The starting design is an antibody Fv whose heavy chain (HC) lies across the largely hydrophobic strands of its target, while the light chain (LC) sits by an adjoining loop. The target is a peptidase S24/S26A/S26B/S26C domain-containing protein from Gammaproteobacteria.

Target sequence: MLKLFRTSGSSMLPTIKPRDILLIRSDSEICTGDLVVVNIRAIGLVVKRINQLDGKTLKLIGDNSRLGSSICGVAMDKRCVIGKVIVSLTLPFKLKFFGRGSNIVHN

Starting design: VH: EVQLVESGGGLVQPGGSLRLSCAASGFTSILYFMHWVRQAPGKGLEWVASILPSFNLPYYADSVKGRFTISADTSKNTAYLQMNSLRAEDTAVYYCARLDYVFDGDTVTIDEYWGQGTLVTVSS VL: DIQMTQSPSSLSASVGDRVTITCRASQSIDDQLAWYQQKPGKAPKLLIYSASTLRSGVPSRFSGSRSGTDFTLTISSLQPEDFATYYCQQQYQYPLTFGQGTKVEIK

Backbone model:
């Protein structure tokens, strides 16, 4: 199933810019290195990269090395993942594609 | 089969108003833009307005800001261009266009479709 | 606003000729340029987006390239159906802007 999410914040720079439009797939298998939209209690929906995936748990990281996050390195239930980011769109029409299980960011 | 059909063009006096419609059918993409592009007789193309309906994000050319309003009704698959305070220089064929981001497995491709245009004539 | 200067304004060519049309942006637009073909009485048709990516179904004789702020549309071997007016459009930032067009006529 495909869904749209509009980002805010800077935690994923330079990969994802604030106010980018994300196309996400909610039924995708997830892997280390994937970009995901996650639902974090008390915070809400955010976009992060999977840093580590161990069975039913995962650890998240932001791509912006200048920003820390309170959720970095915390083991979380992987059911918090809403979907895998497949494409980002920077308005007007700049696309980035993200491959299956890939650590590669494409322009 | 995908189709875009514009309607609402016609003859109007300066200062008048028209509402253009662009009815889309056969489309399945969840990520798309609707555009209005106009062409005065014998002239080149001029972008007028765009909207990203999923987030209701409209954008306008400077020549039409404050006078034109683009909108979309996603339940009807229709985009609109409300044109107010019309001027002679707004006389043109108005094309509706749709830019789709088509998902095919792990890839996203771009398709773009245009209607046949609707003539707007602003004349005393 | 970003101005797109397209040249030549018109050209005459024979079937089989190699045709080159250029478009210069008034500032950097990265690769965010599209090429359109328009025949008399018809709506424009997208040929190329992101400077060099052919739209599905566009013949391989069409190609696009970029050098800095200079963009080129090339038709490697002109066919009878290619006599048309061609427009570039920058898609880097709003307002979106077209070049003034290049009319390709039969010699």
């Amino acid at each position: 199933m495909l869904k749209l999410f509009r980002t805010s914040g800077s935690s994923m720079l330079p990969t994802i810019k604030p106010r980018d439009i994300l196309l996400i797939r909610s039924d995708s298998e997830i892997c280390t290195g994937d970009l995901v939209v996650v639902n974090i209690r008390a915070i809400g929906l955010v976009v992060k990269r999977i840093n580590q995936l161990d069975g039913k748990t995962l650890k998240l990281i932001g791509d912006n090395s200048r920003l820390g996050s309170s959720i970095c390195g915390v083991a979380m239930d992987k059911r918090c993942v809403i979907g895998k980011v497949i494409v980002s769109l920077t308005l007007p029409f700049k696309l980035k594609f993200f491959g299956r299980g890939s650590n590669i960011v494409h322009n | 089969e995908v189709q875009l059909v514009e309607s609402g063009g016609g003859l109007v006096q300066p200062g008048g108003s028209l509402r253009l419609s662009c009815a889309a059918s056969g489309f399945t993409s969840i990520l798309y833009f609707m555009h209005w592009v106009r062409q005065a007789p014998g002239k080149g193309l001029e972008w007028v307005a765009s909207i990203l309906p999923s987030f209701n994000l409209p954008y306008y050319a400077d020549s039409v800001k404050g006078r034109f309003t683009i909108s979309a009704d996603t339940s009807k698959n229709t985009a609109y261009l409300q044109m107010n305070s019309l001027r002679a220089e707004d006389t043109a064929v108005y094309y509706c266009a749709r830019l789709d981001y088509v998902f095919d497995g792990d890839t996203v491709t771009i398709d773009e479709y245009w209607g046949q245009g609707t003539l707007v004539t602003v004349s005393s | 606003d970003i101005q797109m200067t397209q040249s030549p304004s018109s050209l005459s060519a024979s079937v089989g000729d190699r045709v080159t049309i250029t478009c210069r942006a008034s500032q950097s637009i990265d690769d965010q340029l599209a090429w359109y073909q328009q025949k008399p009485g018809k709506a424009p048709k997208l040929l190329i987006y992101s400077a060099s990516t052919l739209r599905s179904g566009v013949p391989s004789r069409f190609s696009g390239s970029r050098s800095g702020t200079d963009f080129t549309l090339t038709i490697s071997s002109l066919q009878p159906e290619d006599f048309a007016t061609y427009y570039c459009q920058q898609q880097y930032q709003y307002p979106l802007t077209f070049g003034q067009g290049t009319k390709v006529e039969i010699k």

Numbering is sequential along each chain. Binder residues are marked HC or LC, and unmarked residues belong to the target. HC Ile30, HC Leu31 and HC Phe55 gather around target Leu4, while HC Phe33 and LC Gln91 are among the side chains surrounding target Phe93. All structures and effects on binding are computed, and none has been tested by experiment. Each step alters the incumbent, the best design so far.

## Step 1: HC Leu31

What happens with asparagine in place of HC Leu31, which rests against target Leu4 and Leu89?

The calculation strongly disfavors it, and leucine stays. No reliable pose emerges, so the new contacts are unknown. A polar amide is probably a poor partner for two leucines.

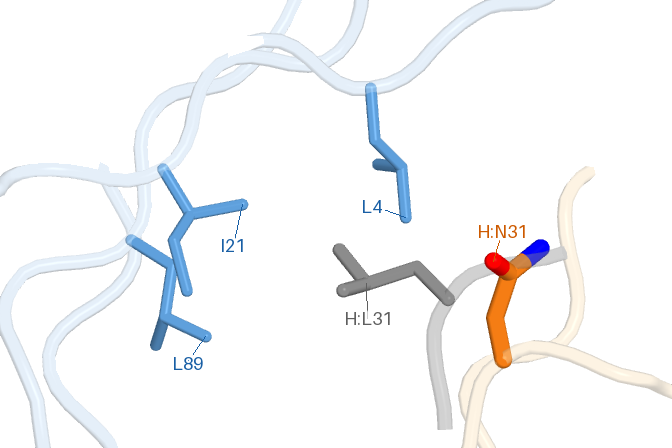
Asparagine (orange) in place of HC Leu31 (gray), with target Leu4, Ile21 and Leu89 in blue. Each close-up shows one of several predicted models, with close polar atoms joined by dashes; the text goes by what most predictions agree on, which may be fewer bonds.

## Step 2: LC Tyr94

LC Tyr94, in CDR-L3, lies against target Pro92. How does leucine fare in its place?

It is predicted to destabilize the complex and is dropped. Leucine still meets Pro92, as HC Phe33 now does, while HC Ile30 loses Lys3. A flat aromatic ring may fit against proline better than a branched side chain.

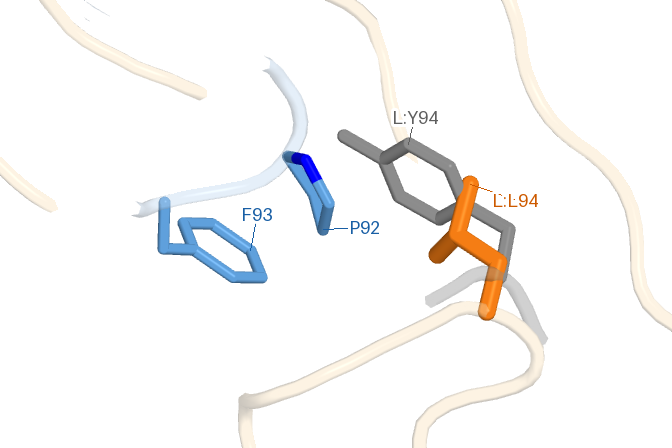
Leucine in place of LC Tyr94, with target Pro92 and Phe93.

## Step 3: HC Leu99

What about threonine in place of HC Leu99, a CDR-H3 residue pressed against target Phe93?

The calculation favors this change, and it enters the incumbent. Threonine only grazes Phe93, while HC Phe103 gains contact with Phe97. The smaller side chain may relieve crowding and let CDR-H3 settle against the strands.

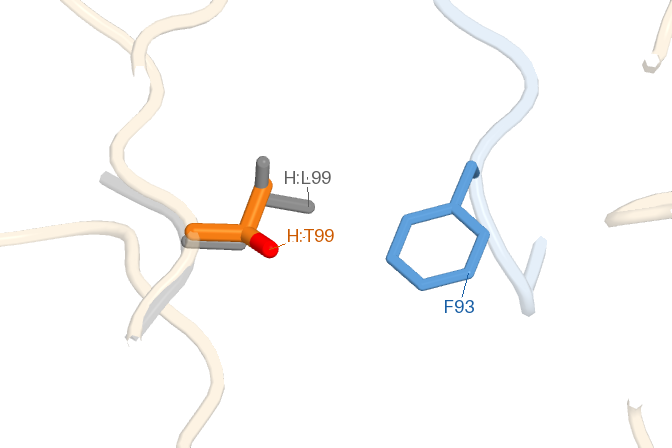
Threonine in place of HC Leu99, with target Phe93.

## Step 4: HC Asp106

HC Asp106, further along CDR-H3, just brushes target Phe97 and Arg100. What does tyrosine do in its place?

Predicted stability is about the same, so aspartate remains. The ring lies against Arg100, but this contact is perhaps too peripheral to matter.

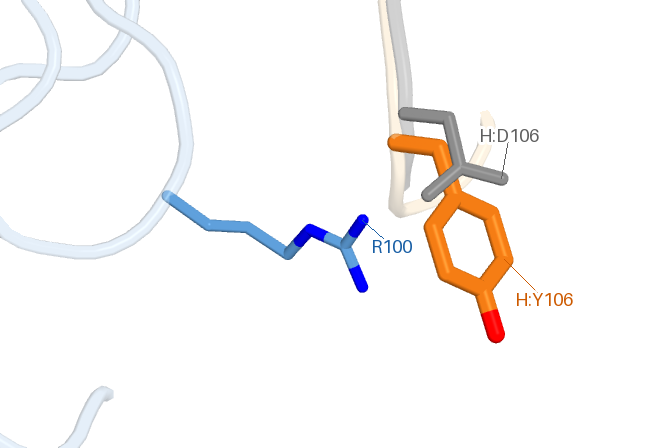
Tyrosine in place of HC Asp106, with target Arg100.

## Step 5: HC Tyr101

What follows from phenylalanine in place of HC Tyr101, which in the incumbent reaches from CDR-H3 to target Leu89 and Leu95?

The change is predicted to stabilize the complex and is carried forward alongside HC Thr99. The ring keeps both leucines and adds Phe93. Elsewhere, LC Gln32 gains a hydrogen bond to the backbone of target Lys94, and LC Leu96 loses Phe93. Removing the hydroxyl probably makes the ring easier to bury among nonpolar neighbors.

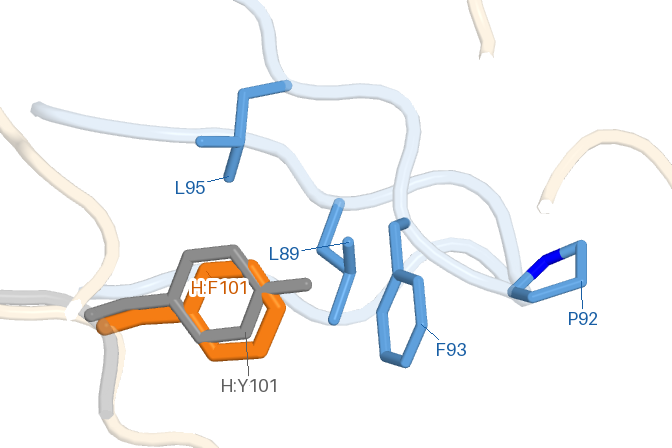
Phenylalanine in place of HC Tyr101, with target Leu89, Pro92, Phe93 and Leu95.

## Step 6: HC Asp106

In this incumbent, HC Asp106 skims only target Phe97. How does tyrosine in its place fare now?

Again the calculation is indifferent, and the change is left out. Tyrosine lightly touches Phe97 and Arg100, while HC Phe103 loses Phe97. The ring seems to find no snug site.

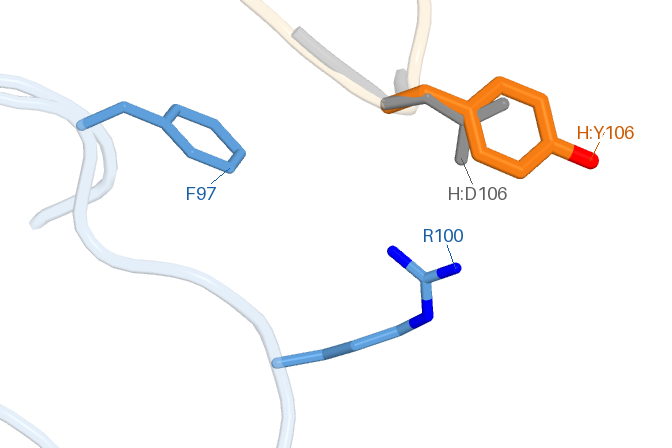
Tyrosine in place of HC Asp106, with target Phe97 and Arg100.

## Step 7: HC Leu31

What is the effect of arginine in place of HC Leu31, the CDR-H1 partner of target Leu4 and Leu89?

It is predicted to destabilize the complex greatly, so the incumbent stands. Arginine keeps Leu4 but loses Leu89. Although HC Tyr59 picks up Leu91, HC Ile30 comes away from Leu2, Lys3 and Leu4. Together with the asparagine result, this suggests that the patch tolerates polar groups poorly, whether charged or neutral.

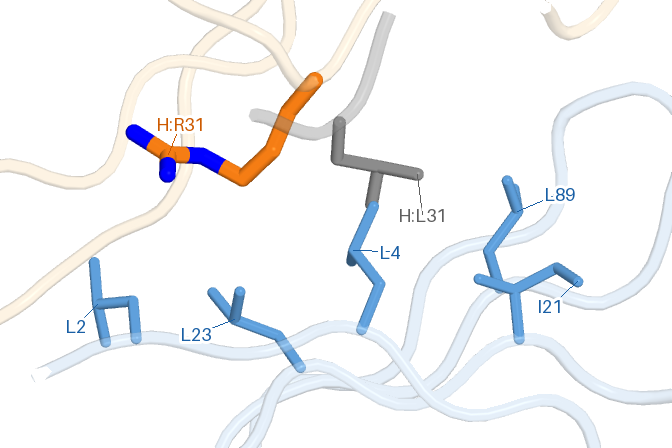
Arginine in place of HC Leu31, with target Leu2, Leu4, Ile21, Leu23 and Leu89.

## Step 8: HC Asp106

And glycine in place of HC Asp106, with its glancing contact to target Phe97?

The prediction hardly moves, and glycine is not adopted. It too only brushes Phe97, while HC Val108 gains Leu95. With aspartate, tyrosine and glycine faring alike, this side chain appears to contribute little.

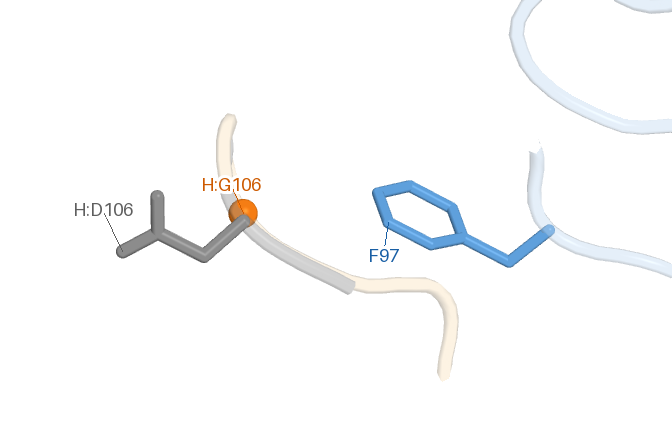
Glycine in place of HC Asp106, with target Phe97.

## Step 9: HC Met34

HC Met34, in CDR-H1, has no lasting contact with the target. What comes of phenylalanine in its place?

It is neither favored nor disfavored by the calculation, and methionine stays. Phenylalanine makes no consistent contact either, probably because this position points into the antibody's own core.

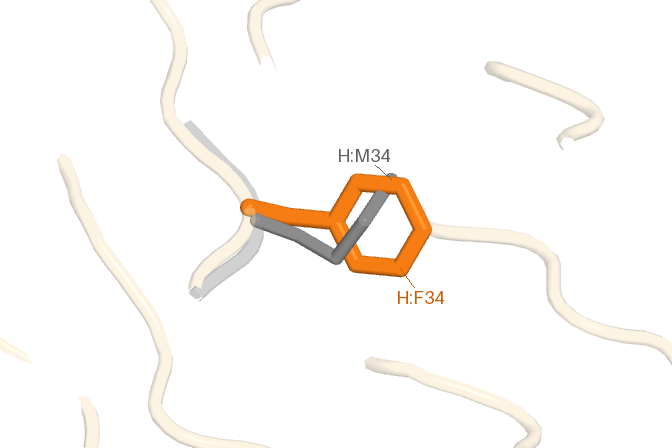
Phenylalanine in place of HC Met34, with no target residue near enough to show.

## Step 10: HC Phe103

How does the complex respond to tyrosine in place of HC Phe103, a CDR-H3 ring touching target Leu23, Arg25, Ile86 and Phe97?

Its computed stability is essentially unchanged, and phenylalanine is retained. Tyrosine holds on to Ile86 but trades the other partners for Leu2. This surface may accommodate an aromatic ring in more than one way.

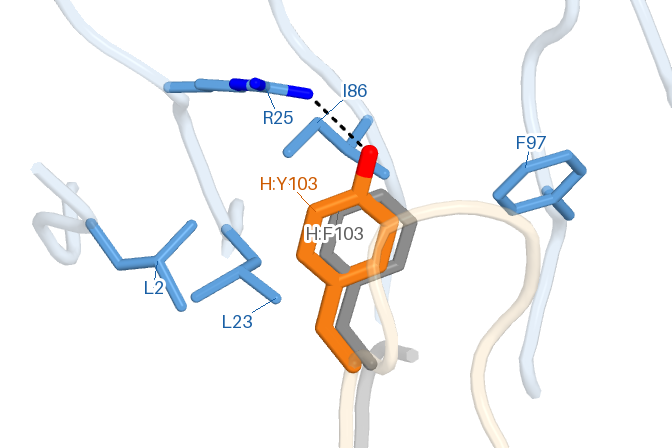
Tyrosine in place of HC Phe103, with target Leu2, Leu23, Arg25, Ile86 and Phe97.

## Step 11: LC Asp31

LC Asp31, in CDR-L1, forms a salt bridge with target Lys94. What happens with phenylalanine in its place?

The calculation finds little difference, so aspartate stays. The bridge disappears and the ring finds no steady partner, while LC Gln32 shifts its hydrogen bond from the backbone of Lys94 to that of Phe93. Salt bridges exposed to water often contribute little, which may be the case here.

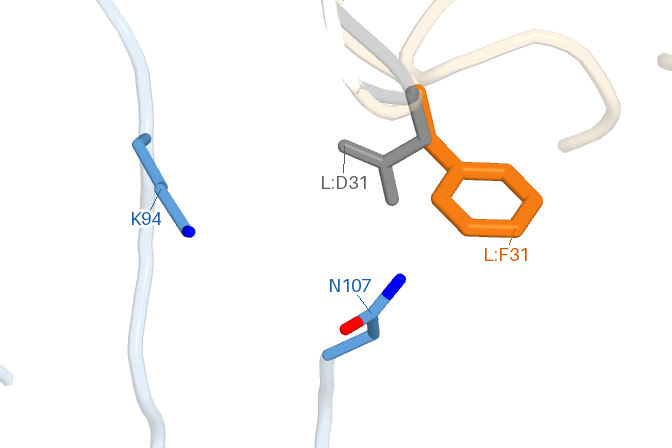
Phenylalanine in place of LC Asp31, with target Lys94 and Asn107.

## Step 12: HC His35

What does alanine do in place of HC His35, which meets target Phe93 from CDR-H1?

The predicted effect is neutral, and histidine remains. Alanine has no stable target contact, but HC Thr99 now closes against Phe93, possibly making up for the loss.

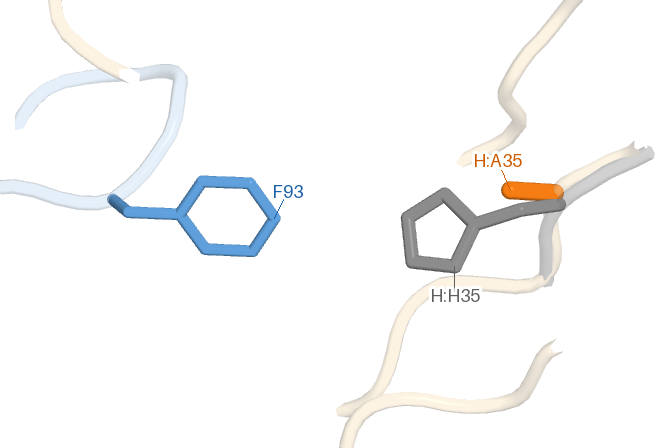
Alanine in place of HC His35, with target Phe93.

## Step 13: LC Leu96

How about methionine in place of LC Leu96, a CDR-L3 neighbor of target Pro92?

It comes out level with the incumbent in the calculation and is set aside. Methionine reaches both Pro92 and Phe93, HC Tyr59 gains Leu91, and HC Thr99 gains Phe93. The contacts do not explain why this extra packing brings no predicted benefit.

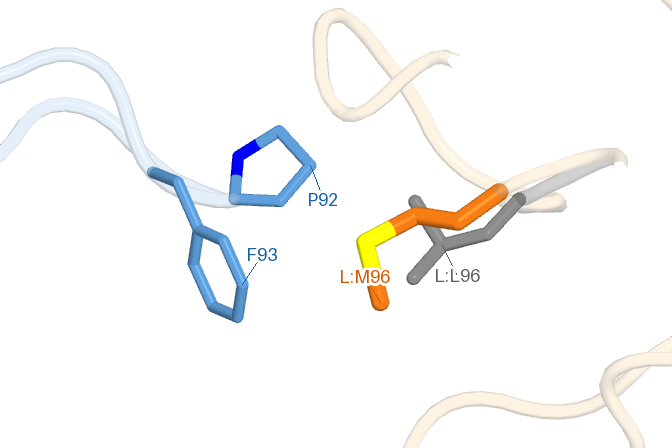
Methionine in place of LC Leu96, with target Pro92 and Phe93.

## Step 14: HC Ile110

HC Ile110, in CDR-H3, leans on target Leu95. What results from phenylalanine in its place?

Modeled stability stays much as it was, and isoleucine is kept. The ring contacts Phe93 instead of Leu95, and LC Leu96 regains Phe93. One hydrophobic contact seems to substitute for another.

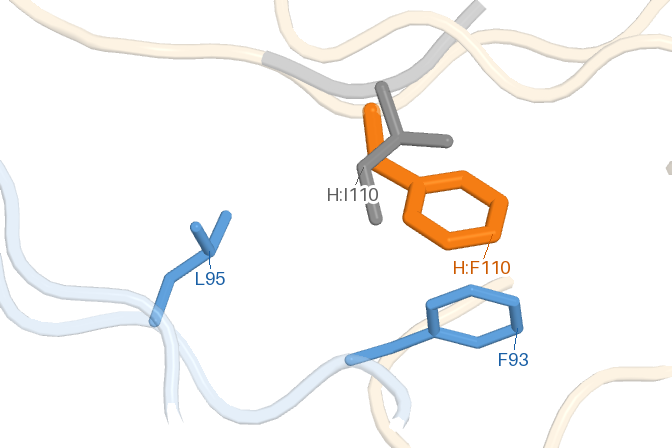
Phenylalanine in place of HC Ile110, with target Phe93 and Leu95.

## Step 15: HC Thr107

What of glutamate in place of HC Thr107, a CDR-H3 residue that scarcely reaches target Phe97?

The calculation shows no real preference, leaving threonine in place. Glutamate touches Phe97 just as faintly, while HC Val108 gains Leu95 and HC Phe103 loses Arg25. The new charge probably remains in water.

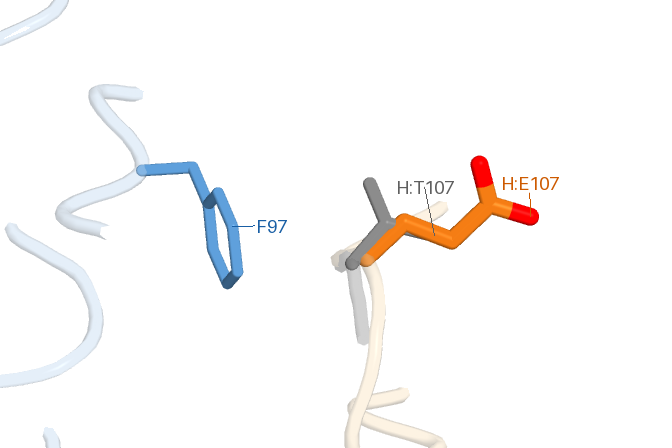
Glutamate in place of HC Thr107, with target Phe97.

## Step 16: LC Tyr94

How does lysine fare in place of LC Tyr94, which sits against target Pro92?

It is heavily disfavored by the calculation and is discarded. Lysine makes no lasting target contact, HC Phe55 loses Phe5, and HC Phe103 loses Arg25 and Ile86. Tyrosine against proline may help seat the whole Fv, a role that leucine would fill partly and a flexible, charged side chain hardly at all.

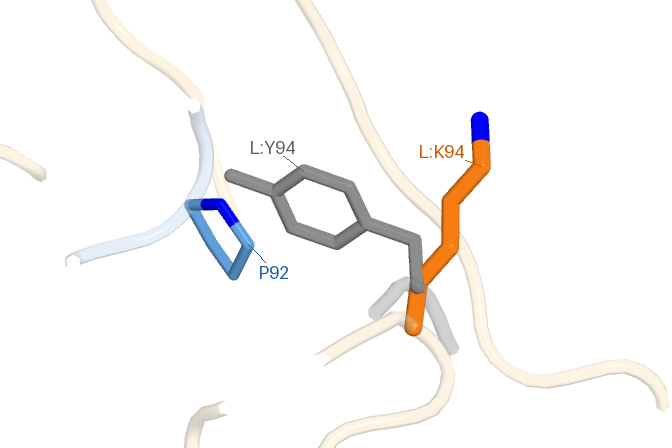
Lysine in place of LC Tyr94, with target Pro92.

## The resulting design

The best design overall carries threonine in place of HC Leu99 and phenylalanine in place of HC Tyr101. The calculation favors it over the start, and its interface is modeled with confidence.

Final design: VH: EVQLVESGGGLVQPGGSLRLSCAASGFTSILYFMHWVRQAPGKGLEWVASILPSFNLPYYADSVKGRFTISADTSKNTAYLQMNSLRAEDTAVYYCARTDFVFDGDTVTIDEYWGQGTLVTVSS VL: DIQMTQSPSSLSASVGDRVTITCRASQSIDDQLAWYQQKPGKAPKLLIYSASTLRSGVPSRFSGSRSGTDFTLTISSLQPEDFATYYCQQQYQYPLTFGQGTKVEIK

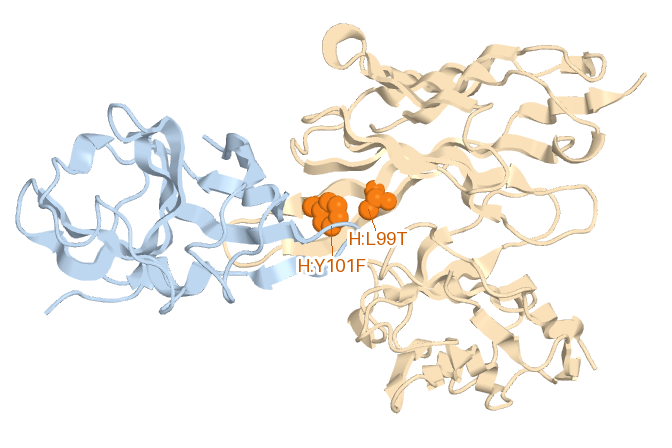
The whole final complex, with the target pale blue, the binder pale orange, and HC Thr99 and HC Phe101 as orange spheres.

## What does this target want from a binder?

The predictions favor nonpolar cover for its strands. HC Leu31 suits target Leu4 and Leu89, with HC Ile30 and HC Phe55, neither of them varied, extending that cover. HC Phe101 is preferred to tyrosine among Leu89, Phe93 and Leu95, whereas either ring serves at HC position 103.

At the target's loop, they favor the aromatic LC Tyr94 against Pro92, and the smaller threonine over leucine at HC position 99 beside Phe93. Further packing around Phe93 brings no computed gain. Nor do the changes tried at HC positions 106 and 107, and the salt bridge from LC Asp31 appears dispensable.

The main things to avoid, according to the predictions, are a polar or charged side chain at HC position 31 and the loss of the ring at LC position 94, especially to lysine.